Designing a nanobody against a molybdopterin synthase sulfur carrier subunit

An exposed β-strand offers a binder backbone hydrogen bonds, but water can supply those just as well, so the surrounding side chains must make the exchange worthwhile. That is the problem posed by this site on the molybdopterin synthase sulfur carrier subunit of Phlebotomus, where a strand and neighboring helices mix nonpolar surface with charges of both signs. All structures and outcomes here come from computational prediction, and none has been measured in an assay.

Target sequence: MSDRVQVKVLFFAKCREIAGVSSVLYCVPPRVDRHLLVDEICDKFGFGNIRENLIVAINEQYCSAEAGGVLEIKEGDEIALIPPISGG

Starting nanobody (VHH), 125 residues: QVQLVESGGGSVQAGGSLRLSCVASGDTSSIKVVGWFRQAPGKEREGVAALDTEYSIIYYADSVKGRFTVSLDNAKNTVYLQMNSLKPEDTALYYCAARRGSRGRFNALELYDYWGQGTQVTVSA

Modelled complex:
Amino acid sequence: MSDRVQVKVLFFAKCREIAGVSSVLYCVPPRVDRHLLVDEICDKFGFGNIRENLIVAINEQYCSAEAGGVLEIKEGDEIALIPPISGG
Amino acid sequence: QVQLVESGGGSVQAGGSLRLSCVASGDTSSIKVVGWFRQAPGKEREGVAALDTEYSIIYYADSVKGRFTVSLDNAKNTVYLQMNSLKPEDTALYYCAARRGSRGRFNALELYDYWGQGTQVTVSA
Repeated sequence: MSDRVQVKVLFFAKCREIAGVSSVLYCVPPRVDRHLLVDEICDKFGFGNIRENLIVAINEQYCSAEAGGVLEIKEGDEIALIPPISGG
Repeated sequence: QVQLVESGGGSVQAGGSLRLSCVASGDTSSIKVVGWFRQAPGKEREGVAALDTEYSIIYYADSVKGRFTVSLDNAKNTVYLQMNSLKPEDTALYYCAARRGSRGRFNALELYDYWGQGTQVTVSA
């Protein structure tokens, strides 16, 4: 019942433009596969064209490609989706 | 088919609070997103808040974040919009809306299949 936590998902730049909102509240399990979570968000919000280049940060800490697959999430955590910068 | 009936509108002074209710009836099991829109005189209808029950996502327009809270009572098929710290700019006709699909922007009017008649909220300075 209370095995889900509420996190704030932040959208920047192109993600914000596509989503039409700067953030959402998302209720997720406290342990979740990073790739599954990101894929779900991208499918939901239509980020397919930029999915492969998104940088994911949790509480301002970047989740690099070599990071483990499971995220440990607490109530009130912030997950930022940061798209690549346009070349210039 | 789904019917949505809003209630709880009224007049309050700036800084006040109101709670809107939206009761859904009919084939509600097909609904994935329920949300609130508003339209002030001379303006386009805009999204305020929504609940996506399929993905467990809550949306708020930037202008209402921290002041408004949307919630759902499944037992009563009722969605609420708690509006705190109201400002004159919040004056509008508030609509409940529902849709069967959960993809796309929460505030895209064309994605919503069902609409209520609206309830007026007036905030005086």

Residues are numbered sequentially along each chain, not by an antibody scheme. In the starting model, S56 and I58 of the binder's CDR2 make backbone hydrogen bonds with target C27 and L25, while binder I57 lies against target V24, Y26, K44 and F45. CDR3 reaches target E17, G20, V21 and K44. Each step alters the template, meaning the best design so far, and is compared with it.

1. R103->S in CDR3 is predicted to be harmless, though no help. The arginine only grazes target D43 and K44, and serine keeps just a faint contact with K44. There appears to be little to lose here, and the template keeps R103.

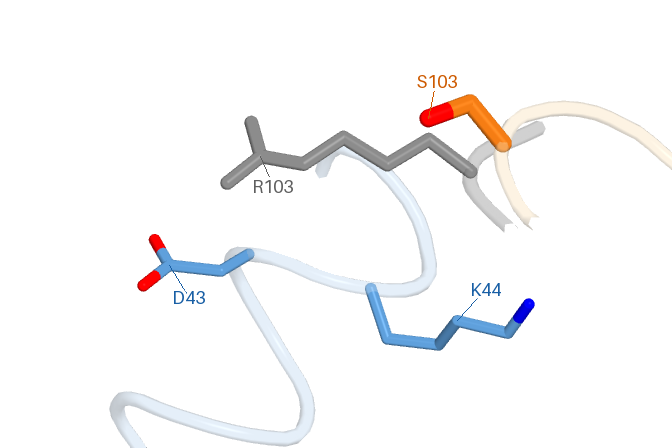
R103->S near target D43 and K44, with the old side chain gray, the new one orange and target residues blue. Dashes in these pictures mark polar contacts in a single prediction; a bond that most other predictions lack is treated as absent in the text.

2. I58->M in CDR2 scores level with the template. Methionine preserves the backbone hydrogen bond and packing with target L25, and extends to target Q6. Binder R103 also gains a salt bridge with target D43. The added contacts bring no computed advantage, so I58 stays.

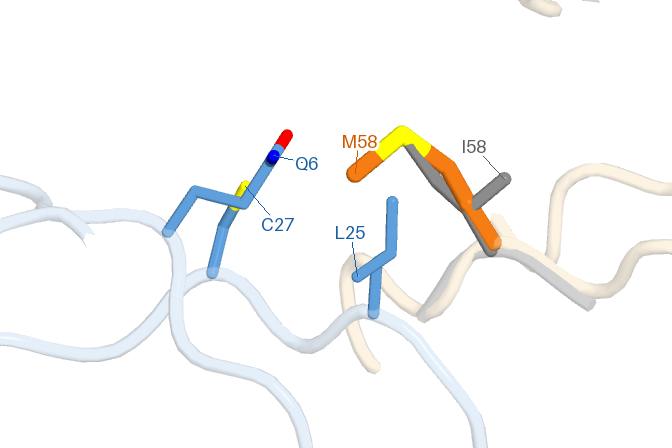
I58->M beside target Q6, L25 and C27.

3. G104->I in CDR3 is expected to enhance affinity. Glycine has no steady contact, whereas isoleucine rests against target K44 and F45 and makes a backbone hydrogen bond with K44. A branched nonpolar side chain plausibly covers the lysine's hydrocarbon stem and the aromatic ring while steadying the loop. Elsewhere, binder F106 gains contact with target V24, binder Y55 and I58 lose packing, and binder K65 approaches the like charge of target K8. The variant becomes the template.

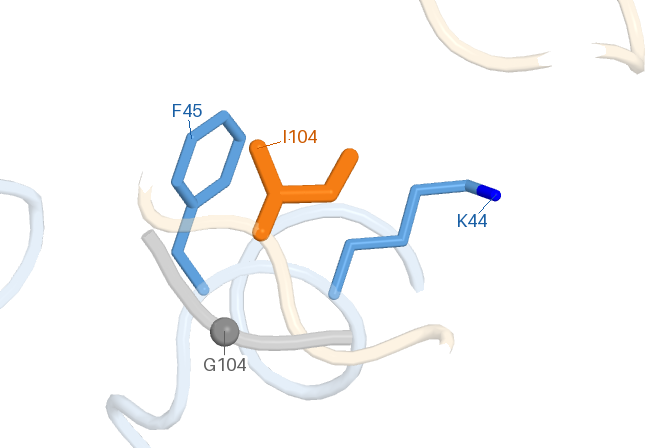
G104->I beside target K44 and F45.

4. I58->F is computed to be neutral. The backbone hydrogen bond with target L25 persists, and the ring adds contact with target C27. This CDR2 position seems to accept nonpolar side chains of quite different shapes. The template is unchanged.

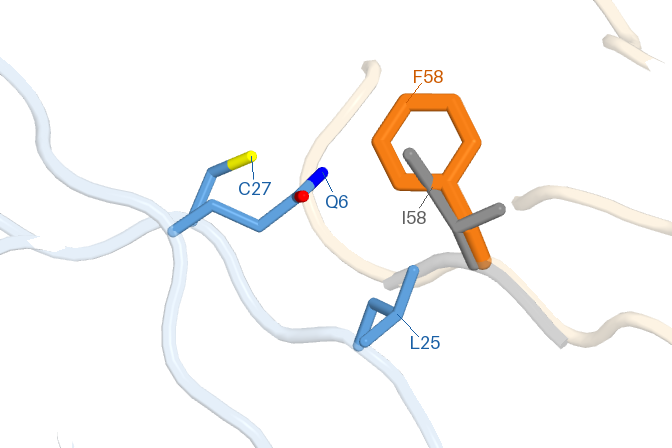
I58->F beside target Q6, L25 and C27.

5. I58->R is predicted to impair binding severely. Isoleucine's backbone bonds to target L25, but the arginine variant cannot be placed reliably on the target. Because methionine and phenylalanine both fit, charge beside the nonpolar L25 and C27 is a likelier cause than bulk. I58 is retained.

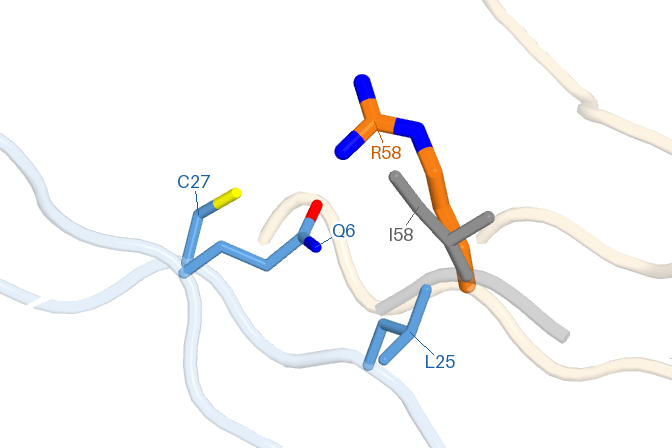
I58->R with target Q6, L25 and C27.

6. F106->L in CDR3 scores far below the template. The phenylalanine lies against target V24, and with leucine no dependable complex emerges. Both residues are hydrophobic, so the ring's size or flat shape may matter, either for covering V24 or for supporting the loop. F106 stays.

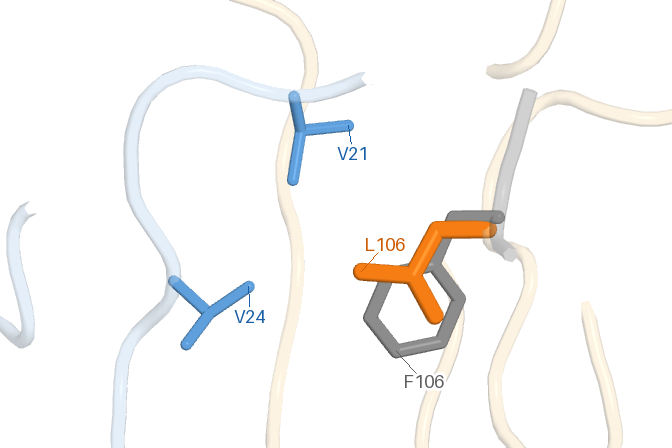
F106->L with target V21 and V24.

7. S56->T in CDR2 is computed to be favorable. Threonine keeps serine's backbone hydrogen bond with target C27 and adds packing against target Y26. Its extra methyl group and its preference for extended backbone probably suit this strand pairing. In CDR3, R105 also gains contact with target I18 and a hydrogen bond to the backbone of target F45. T56 enters the template.

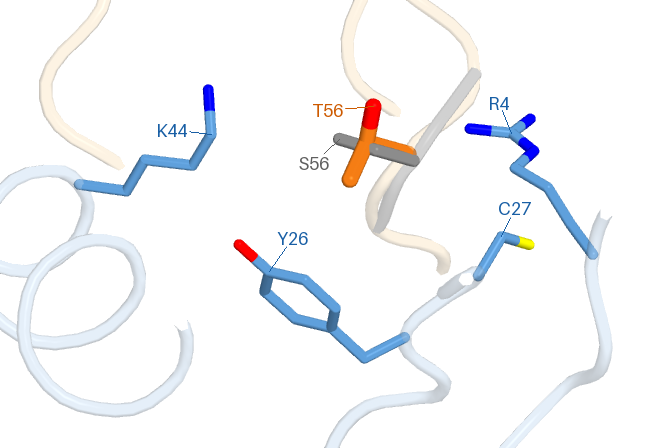
S56->T among target R4, Y26, C27 and K44.

8. R105->Y in CDR3 is expected to reduce affinity sharply. Arginine hydrogen-bonds to the backbone of target I18 and F45 and lies along I18 and A19. Tyrosine holds no lasting contact, and binder N107 loses its packing against target V21. A flexible side chain with several hydrogen-bond donors can bridge separate backbone carbonyls, which a rigid phenol presumably cannot. The template keeps R105.

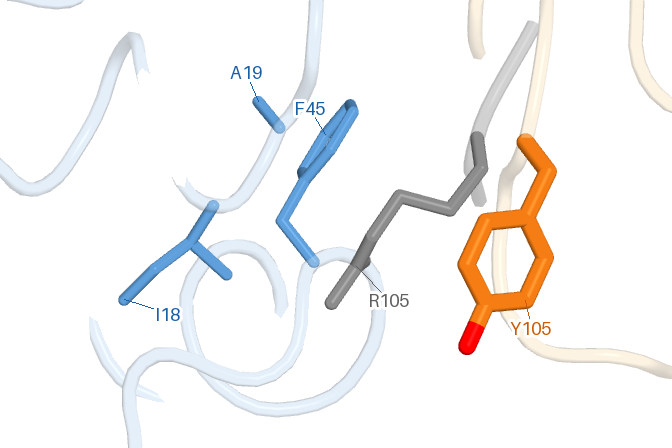
R105->Y near target I18, A19 and F45.

9. T56->P, I58->N and Y59->H, all in CDR2, are together predicted to be very harmful. In the template, T56 and I58 pair with the target strand and Y59 touches target V21, but the variant has no trustworthy placement. Proline removes a backbone NH and the other substitutions add polarity, though their effects cannot be separated. None is kept.

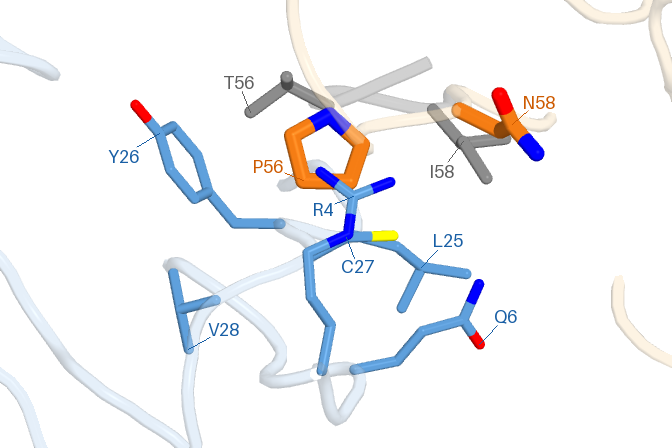
T56->P and I58->N, laid onto the template's pose, with target L25, Y26 and C27.

10. N107->Y in CDR3 is computed to be strongly unfavorable. Asparagine sits against target V21, and with tyrosine the prediction settles on no reliable arrangement. The large ring may crowd this spot or disturb the loop, but there are no new contacts to confirm either idea. N107 remains.

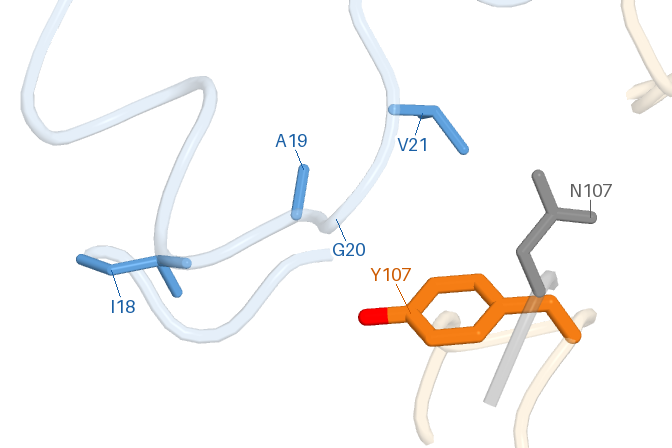
N107->Y with target I18, A19, G20 and V21.

11. T56->L in CDR2, with I104->G and R105->K in CDR3, scores well below the template, a large loss. The binder shifts position. Leucine keeps the bond to target C27 but trades target Y26 for R4. Glycine gives up the hydrogen bond and packing at target K44 and F45, and lysine touches target A19 and G20 without arginine's hydrogen bonds. Undoing the substitution from step 3 probably contributes, although no single cause is isolated. The template stands.

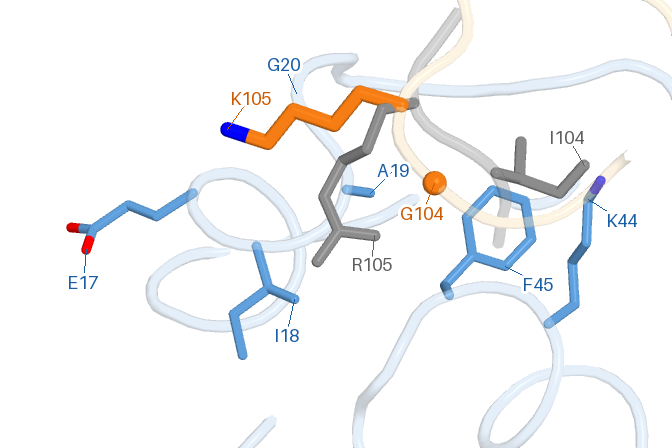
R105->K and I104->G near target A19, G20, K44 and F45.

12. T56->I in CDR2, combined with R103->P and I104->V in CDR3, is predicted to impair binding. I56 reproduces threonine's contacts, so the visible losses lie in CDR3. Proline gives up arginine's packing against target F45 and G46, and valine keeps F45 but loses both interactions with target K44. Binder R105 forms a backbone bond with target A19 while losing its packing and its bond to F45. A distorted loop is a reasonable inference, and the set is discarded.

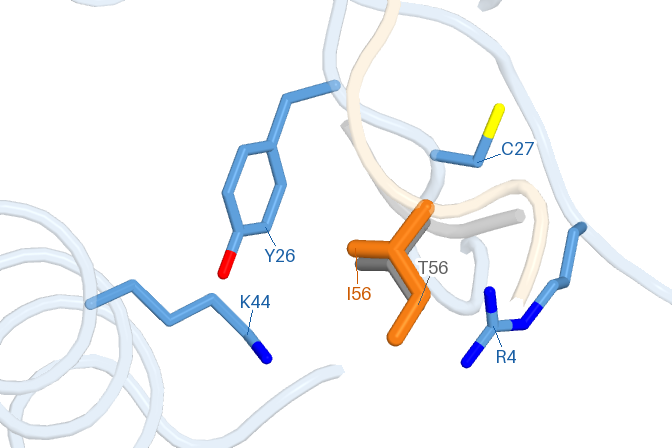
T56->I among target R4, Y26, C27 and K44.

13. Y55->T in CDR2 is expected to reduce affinity greatly. The tyrosine only brushes target R4 and C27, yet the threonine variant has no well-defined binding mode. Such light contacts do not explain the result, and a role in shaping CDR2 is only a possibility. Y55 is preserved.

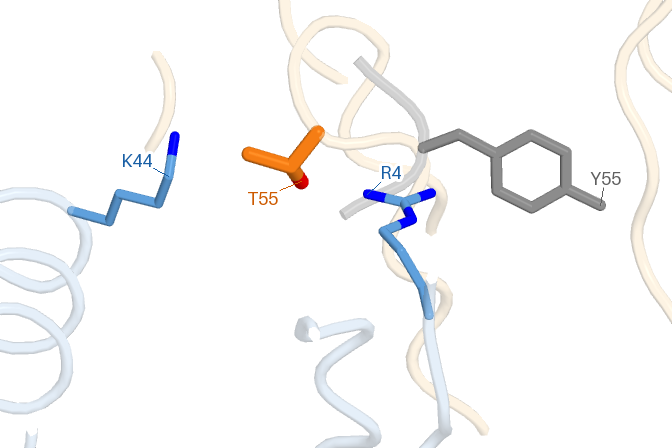
Y55->T, laid onto the template's pose, with target R4 and K44.

14. T56->I in CDR2, with R103->I and N107->H in CDR3, is computed to be unfavorable. Both isoleucines keep the contacts of the residues they replace, histidine touches target G20 in place of V21, and binder I58 regains packing with target L25. These small differences do not clearly account for the loss. T56->I is shared with step 12 but has not been tried alone. The template does not change.

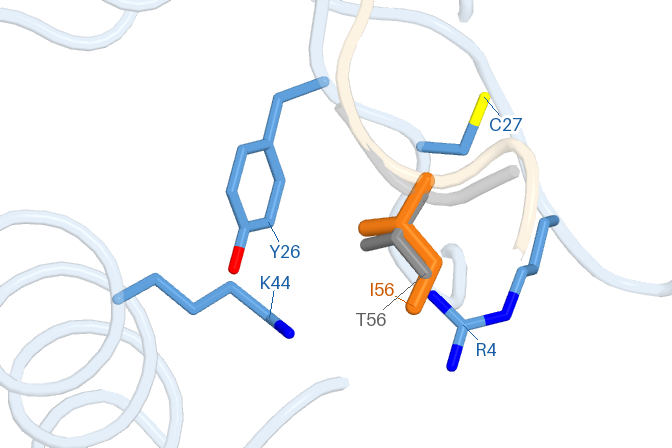
T56->I beside target R4, Y26, C27 and K44.

15. T56->P on its own is predicted to be harmful. Proline loses the backbone hydrogen bond with target C27 and the packing against Y26, as might be expected of a residue with no amide hydrogen and a poor fit to β-strands. Binder Y55 gains contacts with target Y26, E40 and K44, but R105 loses its bond to target F45 and N107 leaves target V21. T56 is retained.

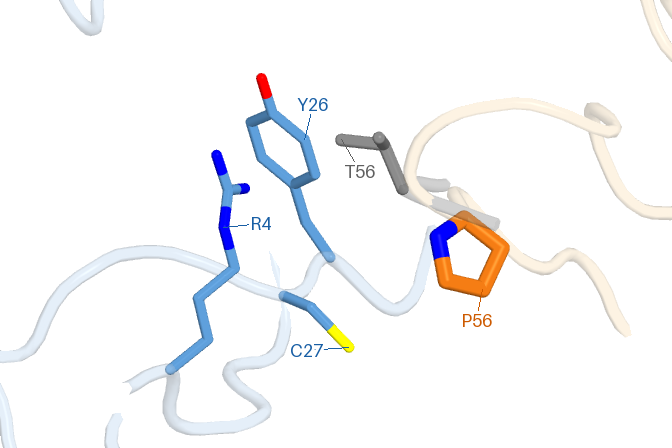
T56->P beside target R4, Y26 and C27.

16. I57->V and I58->F in CDR2, together with S102->R in CDR3, are predicted to improve binding. Valine keeps isoleucine's contacts with target V24, Y26, K44 and F45, and phenylalanine adds target C27 while preserving the bond to L25. Where serine only skimmed target K44, R102 forms a salt bridge with target D43. Binder R103 now engages D43 too, and binder T56 reaches K44. I58->F was neutral in step 4, which points toward the other substitutions or the combination without singling one out. All three join the template.

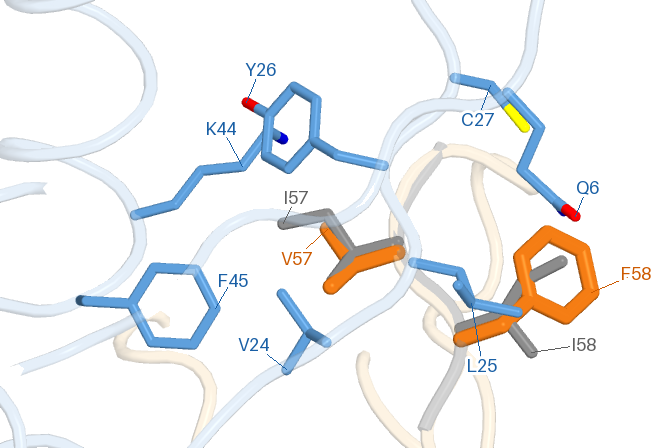
I57->V and I58->F along target V24, L25, Y26 and C27, with K44 and F45.

17. R103->T in CDR3 leaves predicted binding about the same. Arginine's salt bridge and hydrogen bond with target D43, and its contact with target G46, give way to threonine packing against target F45. Binder R102 also loses its salt bridge, and binder K32 nears the like charge of target K44. Since both bridges vanish without evident cost, they may contribute little or be offset by the new packing. The template keeps R103.

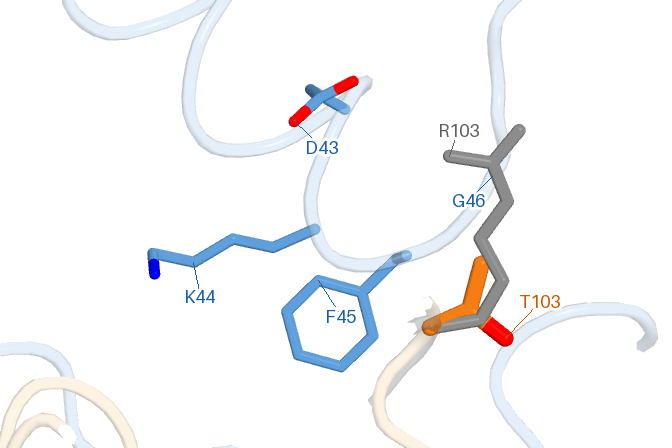
R103->T among target D43, K44, F45 and G46.

18. D52->E, T56->P and F58->E, all in CDR2, together score far below the template. D52 has only a marginal contact with target K44, whereas T56 and F58 hold the strand pairing at target C27 and L25. The variant yields no credible complex. Proline was unfavorable alone, and glutamate at 58 again puts charge beside nonpolar surface, but the blame cannot be divided. None is adopted.

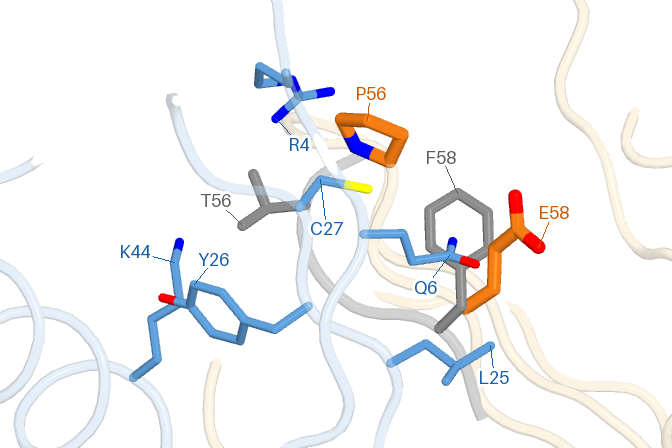
T56->P and F58->E, laid onto the template's pose, with target L25, Y26 and C27.

The best design is the template from step 16, carrying S56->T, I57->V, I58->F, S102->R and G104->I. It scores far above the starting nanobody, and its predicted interface is of moderate confidence.

Final sequence: QVQLVESGGGSVQAGGSLRLSCVASGDTSSIKVVGWFRQAPGKEREGVAALDTEYTVFYYADSVKGRFTVSLDNAKNTVYLQMNSLKPEDTALYYCAARRGRRIRFNALELYDYWGQGTQVTVSA

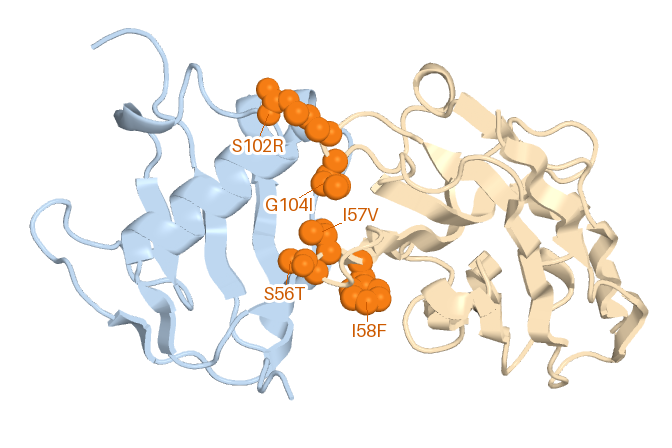
The whole final complex, with the target pale blue, the binder pale orange and side chains that differ from the start as orange spheres.

The predictions favor a binder that pairs CDR2 with the target strand at L25 and C27 and covers the nonpolar surface of target V24, Y26, K44 and F45. On the binder, this means threonine at 56, a branched aliphatic residue at 57, and a nonpolar residue at 58, where isoleucine, methionine and phenylalanine all serve. In CDR3 they favor isoleucine at 104 against target K44 and F45, arginine at 105 reaching the backbone of target I18 and F45, and phenylalanine at 106 over target V24. Y55 and N107 are best kept, although their roles are less clear.

Binder position 103 tolerates small polar residues, and the salt bridges from 102 and 103 to target D43 appear optional. The models disfavor proline at 56, arginine and perhaps other polar residues at 58, glycine at 104, tyrosine at 105 or 107, and loss of the aromatic ring at 55 or 106.